A phenylalanine on one helix is the landmark of this site on a thioredoxin family protein from Rhodobacterales, and the starting nanobody gathers its side chains around that ring.

The target sequence is: MIKLLAFLFAVAVPTTASADLYLLMAEEDGCIWCERWNDEIAHIYPKTAEGRVAPLQRYDLHGETPDVVFERRVHFTPTFILVDDGRELGRIEGYPGEDFFWGLLSLMFDRANVSLDQKG

The starting nanobody is: EVQLVESGGGVVQPGGSLRLSCAASGFTFSSSLMEWVRQAPGKGPEWVSSIIGKRGATLYADSVKGRFTISRDNSKNTLYLQMNSLRPEDTALYYCARGAWPFVSGPGDERDYSSQGTLVTVSS

Predicted complex (target, then binder):
Amino acid sequence: MIKLLAFLFAVAVPTTASADLYLLMAEEDGCIWCERWNDEIAHIYPKTAEGRVAPLQRYDLHGETPDVVFERRVHFTPTFILVDDGRELGRIEGYPGEDFFWGLLSLMFDRANVSLDQKG
Amino acid sequence: EVQLVESGGGVVQPGGSLRLSCAASGFTFSSSLMEWVRQAPGKGPEWVSSIIGKRGATLYADSVKGRFTISRDNSKNTLYLQMNSLRPEDTALYYCARGAWPFVSGPGDERDYSSQGTLVTVSS
Repeated sequence: MIKLLAFLFAVAVPTTASADLYLLMAEEDGCIWCERWNDEIAHIYPKTAEGRVAPLQRYDLHGETPDVVFERRVHFTPTFILVDDGRELGRIEGYPGEDFFWGLLSLMFDRANVSLDQKG
Repeated sequence: EVQLVESGGGVVQPGGSLRLSCAASGFTFSSSLMEWVRQAPGKGPEWVSSIIGKRGATLYADSVKGRFTISRDNSKNTLYLQMNSLRPEDTALYYCARGAWPFVSGPGDERDYSSQGTLVTVSS
């Protein structure tokens, strides 16, 4: 009598979605405005109050979609989505340049009731 | 109830100037994204300029950059558009709006346009 022991691999697949607050960037190859954001903002972002409160995460628009409840389909790059507990709180579609981007980001945090009282 | 009332349109020669005003009520003006949008006869709406109050940042369409200046007076809940070096191509009905650019998701944060528009005619 051959008994097959089924190995139950409870692989705890690490989910990219966490209960934490973060900024999700949708990007794609050949996106000129994504490259401009990377050149102008990406190196500064983690040093800001916004970046400390909502660290950047990235995904390829044409790749595996993160486990996030979006308010609507993401179909522009770059698109920035403020995510808390796997849910979209707001988004910025496109990159309008440095000064305006910081203004939009600040407004998005305000409307989502996200405090920027972390030390920056 | 959001209310936006614009004024200051008129007929002006090429190279002239006009200042548009937009009086706002029914929402927190000082923290809002405010915009000007125009619609030329027989054309769709064209975004002109935006201002966001927290950082005082402005953005302009390429067609108006260097000629138009958006500003706001938070003590009067009033948005302005200073239009200089006007061209015939600037002829349009101008609307102010509380922006709801796609950074906002949630109830109550929709774009609201003024109801009438103010006509700007640039002709010699």

All structures here are generated by a model, and every effect on binding is predicted by scoring them rather than measured. Residues are numbered sequentially along each chain, not by an antibody convention.

Initially, binder Leu33, Ser50, Ile52, Ala57 and Leu59 surround the ring, target Phe100. In the binder's long CDR3 loop, Phe103 rests against target Leu104 and forms a backbone hydrogen bond with the strand residue Arg91. Each candidate carries substitutions in the binder and is compared with the reference, the best design so far.

## Candidate 1: Trp101Pro/Asp109Gly

Trp101Pro/Asp109Gly is predicted to boost binding and becomes the reference. The tryptophan only grazes target Glu93 and Leu104, and the aspartate Arg111; afterwards, proline brushes Arg111 and glycine has no steady partner. The pose shifts, bringing binder Pro102 against target Arg72, while binder Phe103 gains packing with Met108 and a backbone hydrogen bond with Glu93. Rigid proline and flexible glycine may together reshape the loop to fit the target strand.

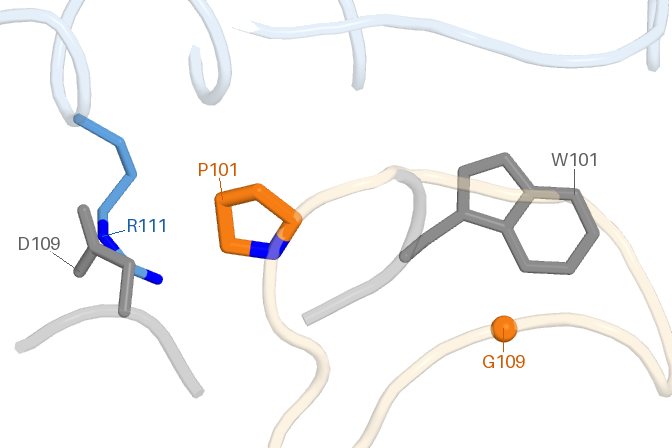
Trp101Pro/Asp109Gly near target Arg111, with the old binder laid onto the new pose, old side chains in gray, new ones in orange and the target in blue. The close-ups each come from a single predicted structure, whose polar contacts are dashed; the discussion ignores those that don't recur across predictions.

## Candidate 2: Ser31Gly

Ser31Gly leaves predicted binding essentially unchanged and is not kept. Either residue only skims target Leu107, so the serine hydroxyl appears to contribute little. Elsewhere, a salt bridge between binder Asp112 and target Arg111 disappears without evident cost.

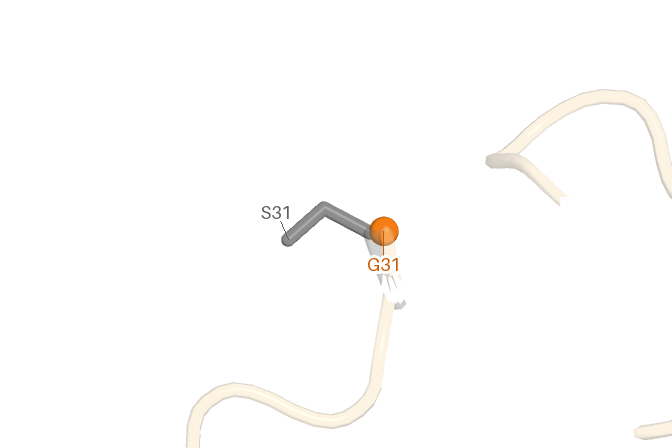
Ser31Gly, with no target residue close enough to be drawn.

## Candidate 3: Leu33Lys/Ile51Leu

Leu33Lys/Ile51Leu comes out far behind in the prediction. In the reference, binder Leu33 lies against target Phe100, which Ile51 hardly reaches. The candidate has no reliable pose to inspect. Placing a charged lysine in a hydrophobic cluster is the likelier problem, although the substitutions are not tested separately.

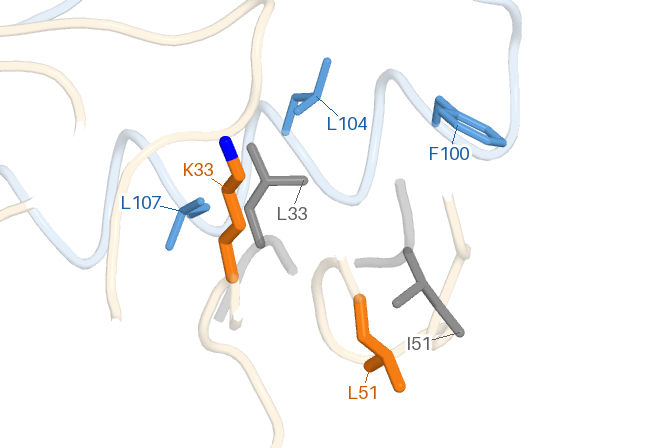
Leu33Lys/Ile51Leu with target Phe100, Leu104 and Leu107.

## Candidate 4: Ile51Trp/Phe103Trp

Ile51Trp/Phe103Trp is computed to be highly unfavorable, and no trustworthy pose emerges. Binder Phe103 in the reference pairs its backbone with target Arg91 and Glu93 and sets its ring among Ile92, Leu104, Leu107 and Met108. An indole may be too large for that space. Binder Ile51 has only slight contact with target Phe100, so tryptophan there might instead disturb the nanobody's own packing.

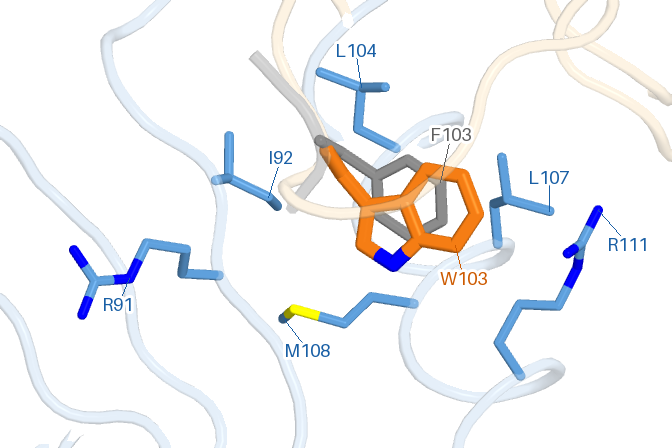
Phe103Trp among target Arg91, Ile92, Leu104, Leu107, Met108 and Arg111.

## Candidate 5: Ile52Val/Ser105Met

Ile52Val/Ser105Met is superior by the score, and both substitutions enter the reference. Valine keeps the isoleucine's contacts with target Phe100 and Gly103 but gives up Leu104 and Leu107. Methionine, like the serine before it, meets target Pro96. The contacts do not readily explain the gain, which could reflect less crowding against the helix or more nonpolar surface beside the proline.

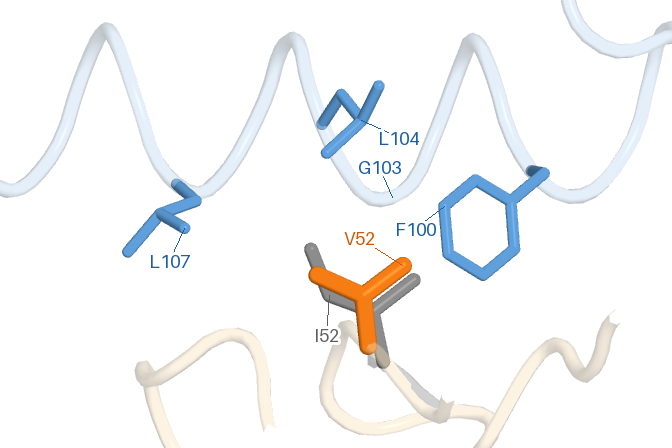
Ile52Val beside target Phe100, Gly103, Leu104 and Leu107.

## Candidate 6: Leu59Val/Pro101Asn

Leu59Val/Pro101Asn is predicted to diminish binding sharply, and the nanobody cannot be placed with confidence. In the reference, binder Leu59 contacts target Phe100, and binder Pro101 leans on target Arg111. Valine may be too short to reach the ring, while asparagine removes proline's restraint on the loop. Either could account for the loss.

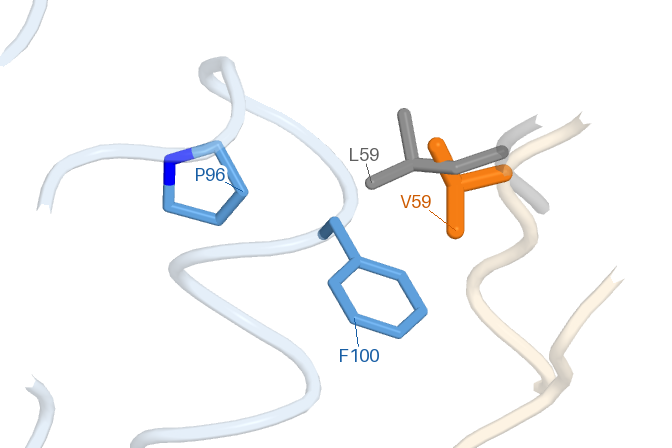
Leu59Val near target Pro96 and Phe100.

## Candidate 7: Val52Trp

Val52Trp alone is predicted to destabilize the complex severely. The valine sits against target Phe100 and Gly103, where the absence of a glycine side chain lets the binder approach the helix closely. Tryptophan yields no credible pose, which suggests that there is no room for its double ring.

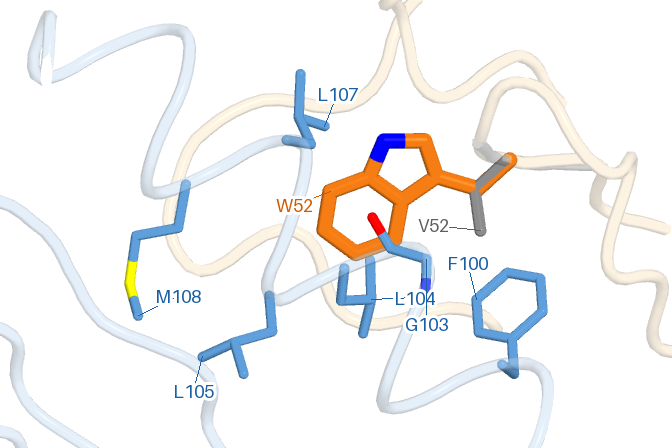
Val52Trp laid onto the earlier pose, with target Phe100, Gly103, Leu104, Leu107 and their neighbors.

## Candidate 8: Ala57Phe/Leu59Val

Ala57Phe/Leu59Val is far inferior by the score and gives no dependable pose. Binder Ala57 in the reference fits its methyl group against target Asp99 and Phe100, and binder Leu59 adjoins the same ring. Phenylalanine may crowd one contact as valine loosens the other. Leu59Val now features in two large losses, but never on its own.

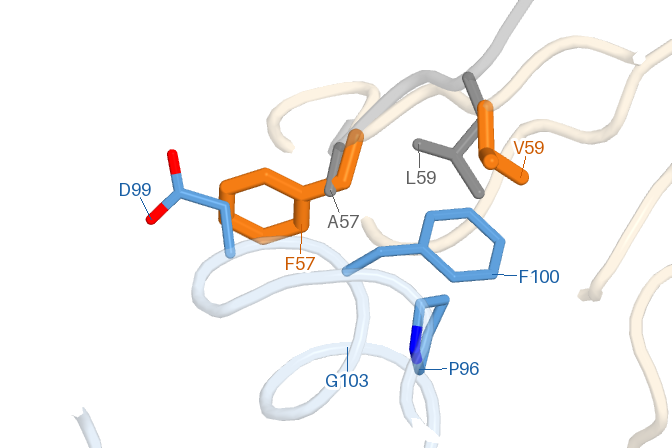
Ala57Phe/Leu59Val with target Pro96, Asp99, Phe100 and Gly103.

## Candidate 9: Val52Tyr

With Val52Tyr, the design falls far behind in the prediction. The valine's fit against target Phe100 and Gly103 gives way to an uncertain placement of the whole binder. Tyrosine and tryptophan differ in polarity yet fare alike, pointing to bulk as their shared liability.

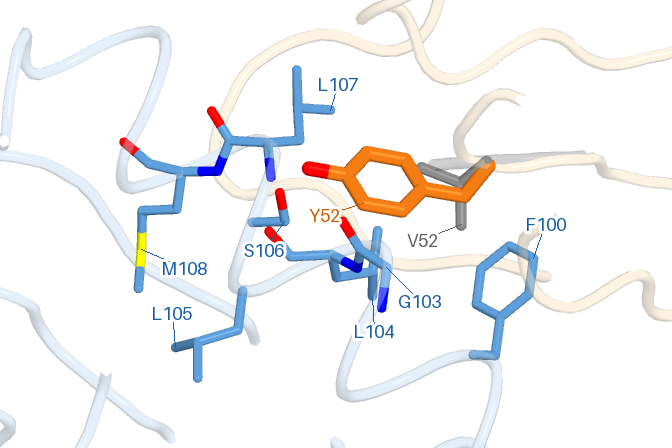
Val52Tyr laid onto the earlier pose, beside target residues including Phe100, Gly103, Leu104 and Leu107.

## Candidate 10: Ser31Asp/Ser50Thr/Arg55Ser

The computed effect of Ser31Asp/Ser50Thr/Arg55Ser is strongly unfavorable, with no reliable pose. Replacing binder Arg55 removes the reference's salt bridge to target Asp99. Threonine adds a methyl group where binder Ser50 already meets target Phe100, and aspartate puts a negative charge where binder Ser31 grazes target Leu107 and Asp110. Lost attraction, crowding and repulsion are all plausible.

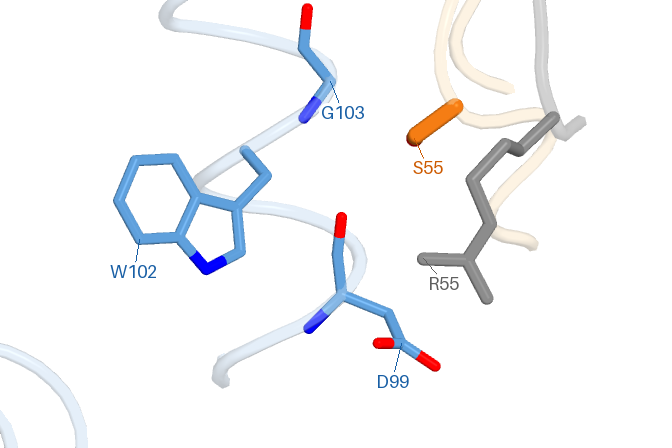
Arg55Ser laid onto the earlier pose, near target Asp99, Trp102 and Gly103.

## Candidate 11: Val104Ser

Val104Ser is predicted to stabilize the complex and is carried forward. Valine presses against target Glu93, whereas serine touches it only lightly, and the neighboring binder Met105 gains contact with target Tyr95. A small polar residue probably suits the charged glutamate better than a branched hydrophobic one, and may let the loop settle along the strand.

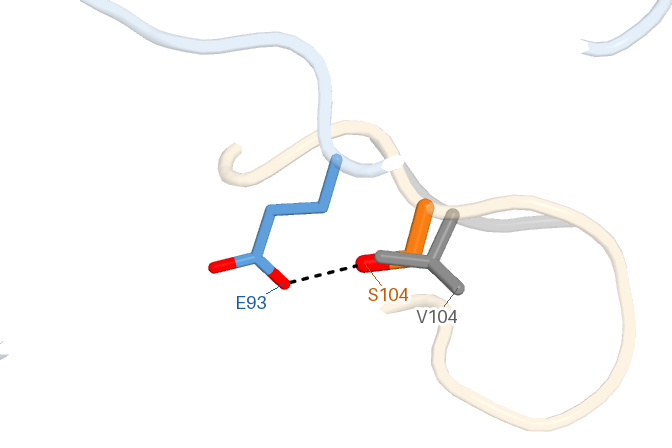
Val104Ser beside target Glu93.

## Candidate 12: Val52Met/Phe103Pro/Ser104Lys

Val52Met/Phe103Pro/Ser104Lys greatly diminishes predicted binding and leaves the pose unresolved. Proline lacks an amide hydrogen, so it would be expected to disrupt the backbone pairing of binder Phe103 with target Arg91 and Glu93. It also removes the ring that contacts target Leu104, Leu107, Met108 and Arg111. Methionine adds length near target Phe100 and Gly103, as lysine does near Glu93, so the blame cannot be assigned to one substitution.

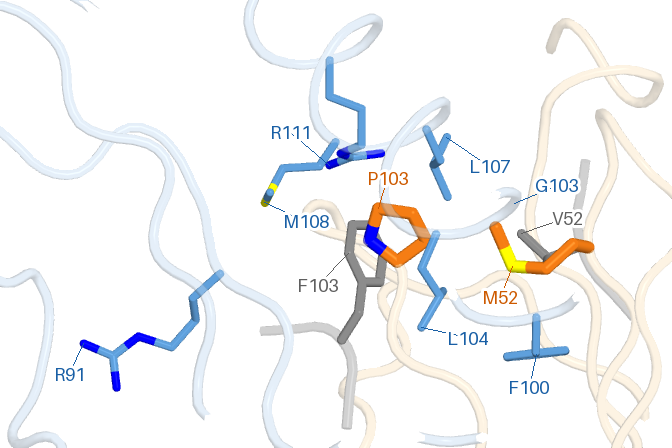
Phe103Pro and Val52Met laid onto the earlier pose, with target residues including Arg91, Phe100, Leu107 and Met108.

## Candidate 13: Ala57Met/Pro101Asp

Ala57Met/Pro101Asp is inferior by the score and is set aside. Methionine retains the alanine's contacts with target Asp99 and Phe100, and binder Val52 gains target Leu107. Aspartate trades the proline's packing against target Arg111 for a hydrogen bond to the Arg91 backbone, but lies close to target Glu88. Repulsion between the carboxylates may outweigh the new bond, though a cost from methionine cannot be excluded.

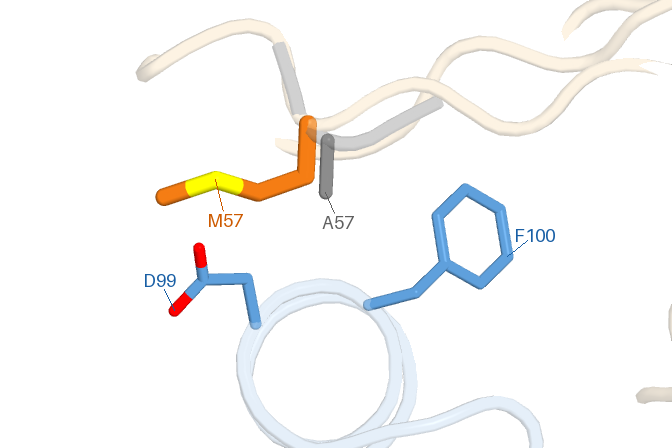
Ala57Met against target Asp99 and Phe100.

## Candidate 14: Ile51Tyr/Thr58Ser/Phe103Gly

Ile51Tyr/Thr58Ser/Phe103Gly is predicted to destabilize the complex greatly, and no convincing pose results. Binder Ile51 and Thr58 are only marginally in contact with target Phe100, whereas binder Phe103 engages both strand and helix. Glycine could still form the backbone bonds, but it would loosen the loop and uncover the hydrophobic patch around target Leu107 and Met108. Bulk at binder position 51 may also contribute.

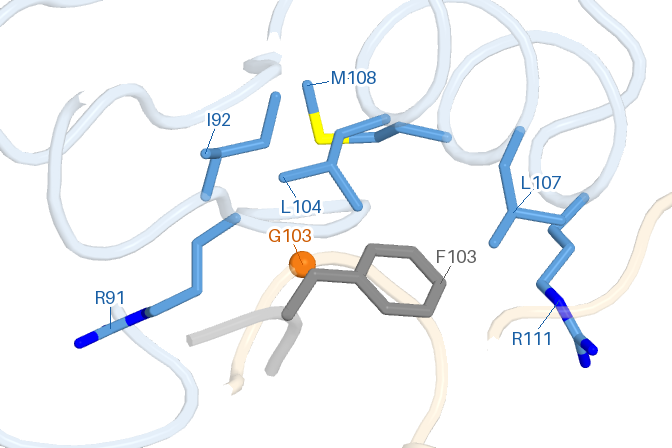
Phe103Gly with target Arg91, Ile92, Leu104, Leu107, Met108 and Arg111.

## Candidate 15: Glu110Tyr

Glu110Tyr comes out about level in the prediction, so the reference keeps its glutamate. That residue forms a salt bridge with target Arg72, while tyrosine finds no lasting contact. Binder Met105 also loses target Tyr95. The salt bridge seems dispensable, as ion pairs exposed to water often are.

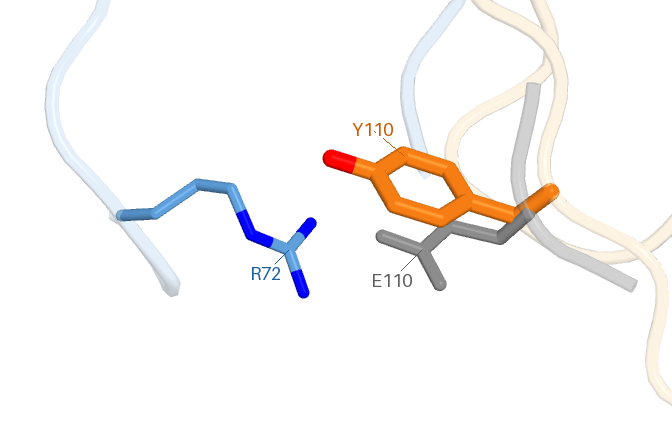
Glu110Tyr near target Arg72.

## Candidate 16: Phe103Tyr/Met105Ser/Gly108Asn

Phe103Tyr/Met105Ser/Gly108Asn is computed to be favorable and becomes the reference. Tyrosine preserves the backbone bonds with target Arg91 and Glu93 and the packing against Leu107 and Met108, but not against Leu104 or Arg111. Binder Pro101 also leaves target Arg111. The restored Ser105 meets target Phe100, giving up methionine's backbone bond with Glu93 and its contacts with Gly94, Tyr95 and Pro96. Binder position 108 has no steady partner before or after. With contacts mostly lost, the source of the gain is unclear.

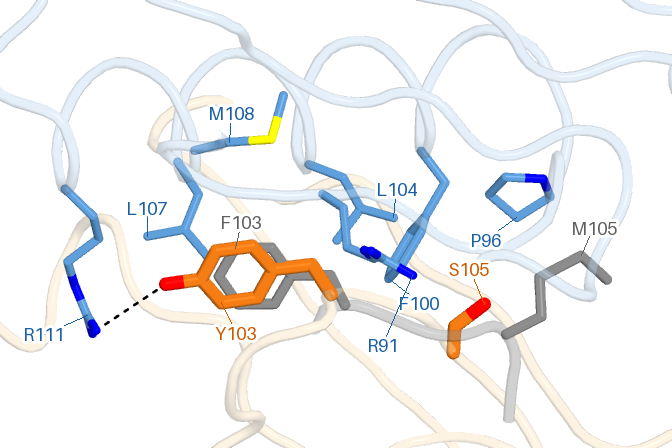
Phe103Tyr and Met105Ser with target residues including Arg91, Pro96, Phe100, Leu107 and Met108.

## Candidate 17: Tyr103Phe/Ser104Leu

Tyr103Phe/Ser104Leu comes out far behind in the prediction. Binder Ser104 in the reference hydrogen-bonds to the backbone of target Glu93, a residue that leucine merely brushes. Phenylalanine contacts target Leu107, Met108 and Arg111 and keeps the backbone bond with Arg91, but loses the one with Glu93. Because phenylalanine serves in earlier references and serine outscores valine at binder position 104, leucine is the likelier cause.

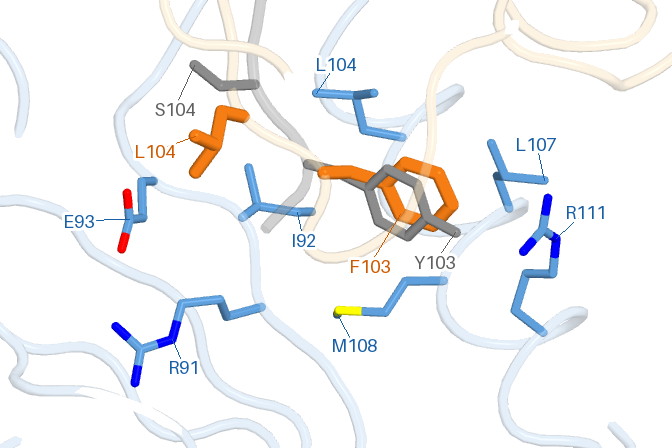
Tyr103Phe/Ser104Leu with target residues including Arg91, Glu93, Leu107, Met108 and Arg111.

## The final design and the preferences of the site

Candidate 16 is the best design overall and is far superior to the start by the score, although its modelled interface is only moderately confident. It carries Ile52Val/Trp101Pro/Phe103Tyr/Val104Ser/Gly108Asn/Asp109Gly.

Its sequence is: EVQLVESGGGVVQPGGSLRLSCAASGFTFSSSLMEWVRQAPGKGPEWVSSIVGKRGATLYADSVKGRFTISRDNSKNTLYLQMNSLRPEDTALYYCARGAPPYSSGPNGERDYSSQGTLVTVSS

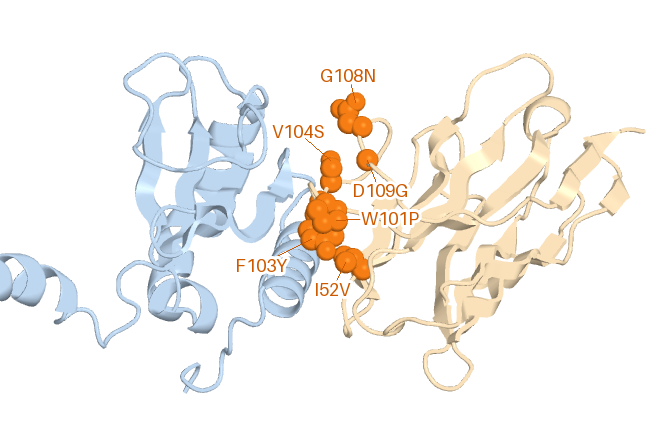
The whole final complex, with the target in pale blue, the binder in pale orange and side chains that differ from the start as orange spheres.

The predictions favor a binder that holds two features of this target. The first is the helix bearing Phe100, enclosed by binder Leu33, Ser50, Val52, Ala57, Leu59 and Ser105. The preferred arrangement has leucines at 33 and 59, small residues at 50 and 57, and a compact aliphatic residue at 52.

The second is the target strand from Arg91 to Glu93. Binder Pro102 rests against it, and position 103 pairs with its backbone while laying a tyrosine or phenylalanine ring on target Leu107 and Met108. Beside that ring, binder position 104 does best with a small polar serine. The salt bridge from binder Glu110 to target Arg72 appears to matter little.

The clearest thing to avoid is an aromatic residue at binder position 52. Less directly, because the evidence comes from combined substitutions, the predictions disfavor lysine at 33, bulk at 51 or 57, a shorter side chain at 59, aspartate or asparagine at 101, glycine, proline or tryptophan at 103, and large residues at 104.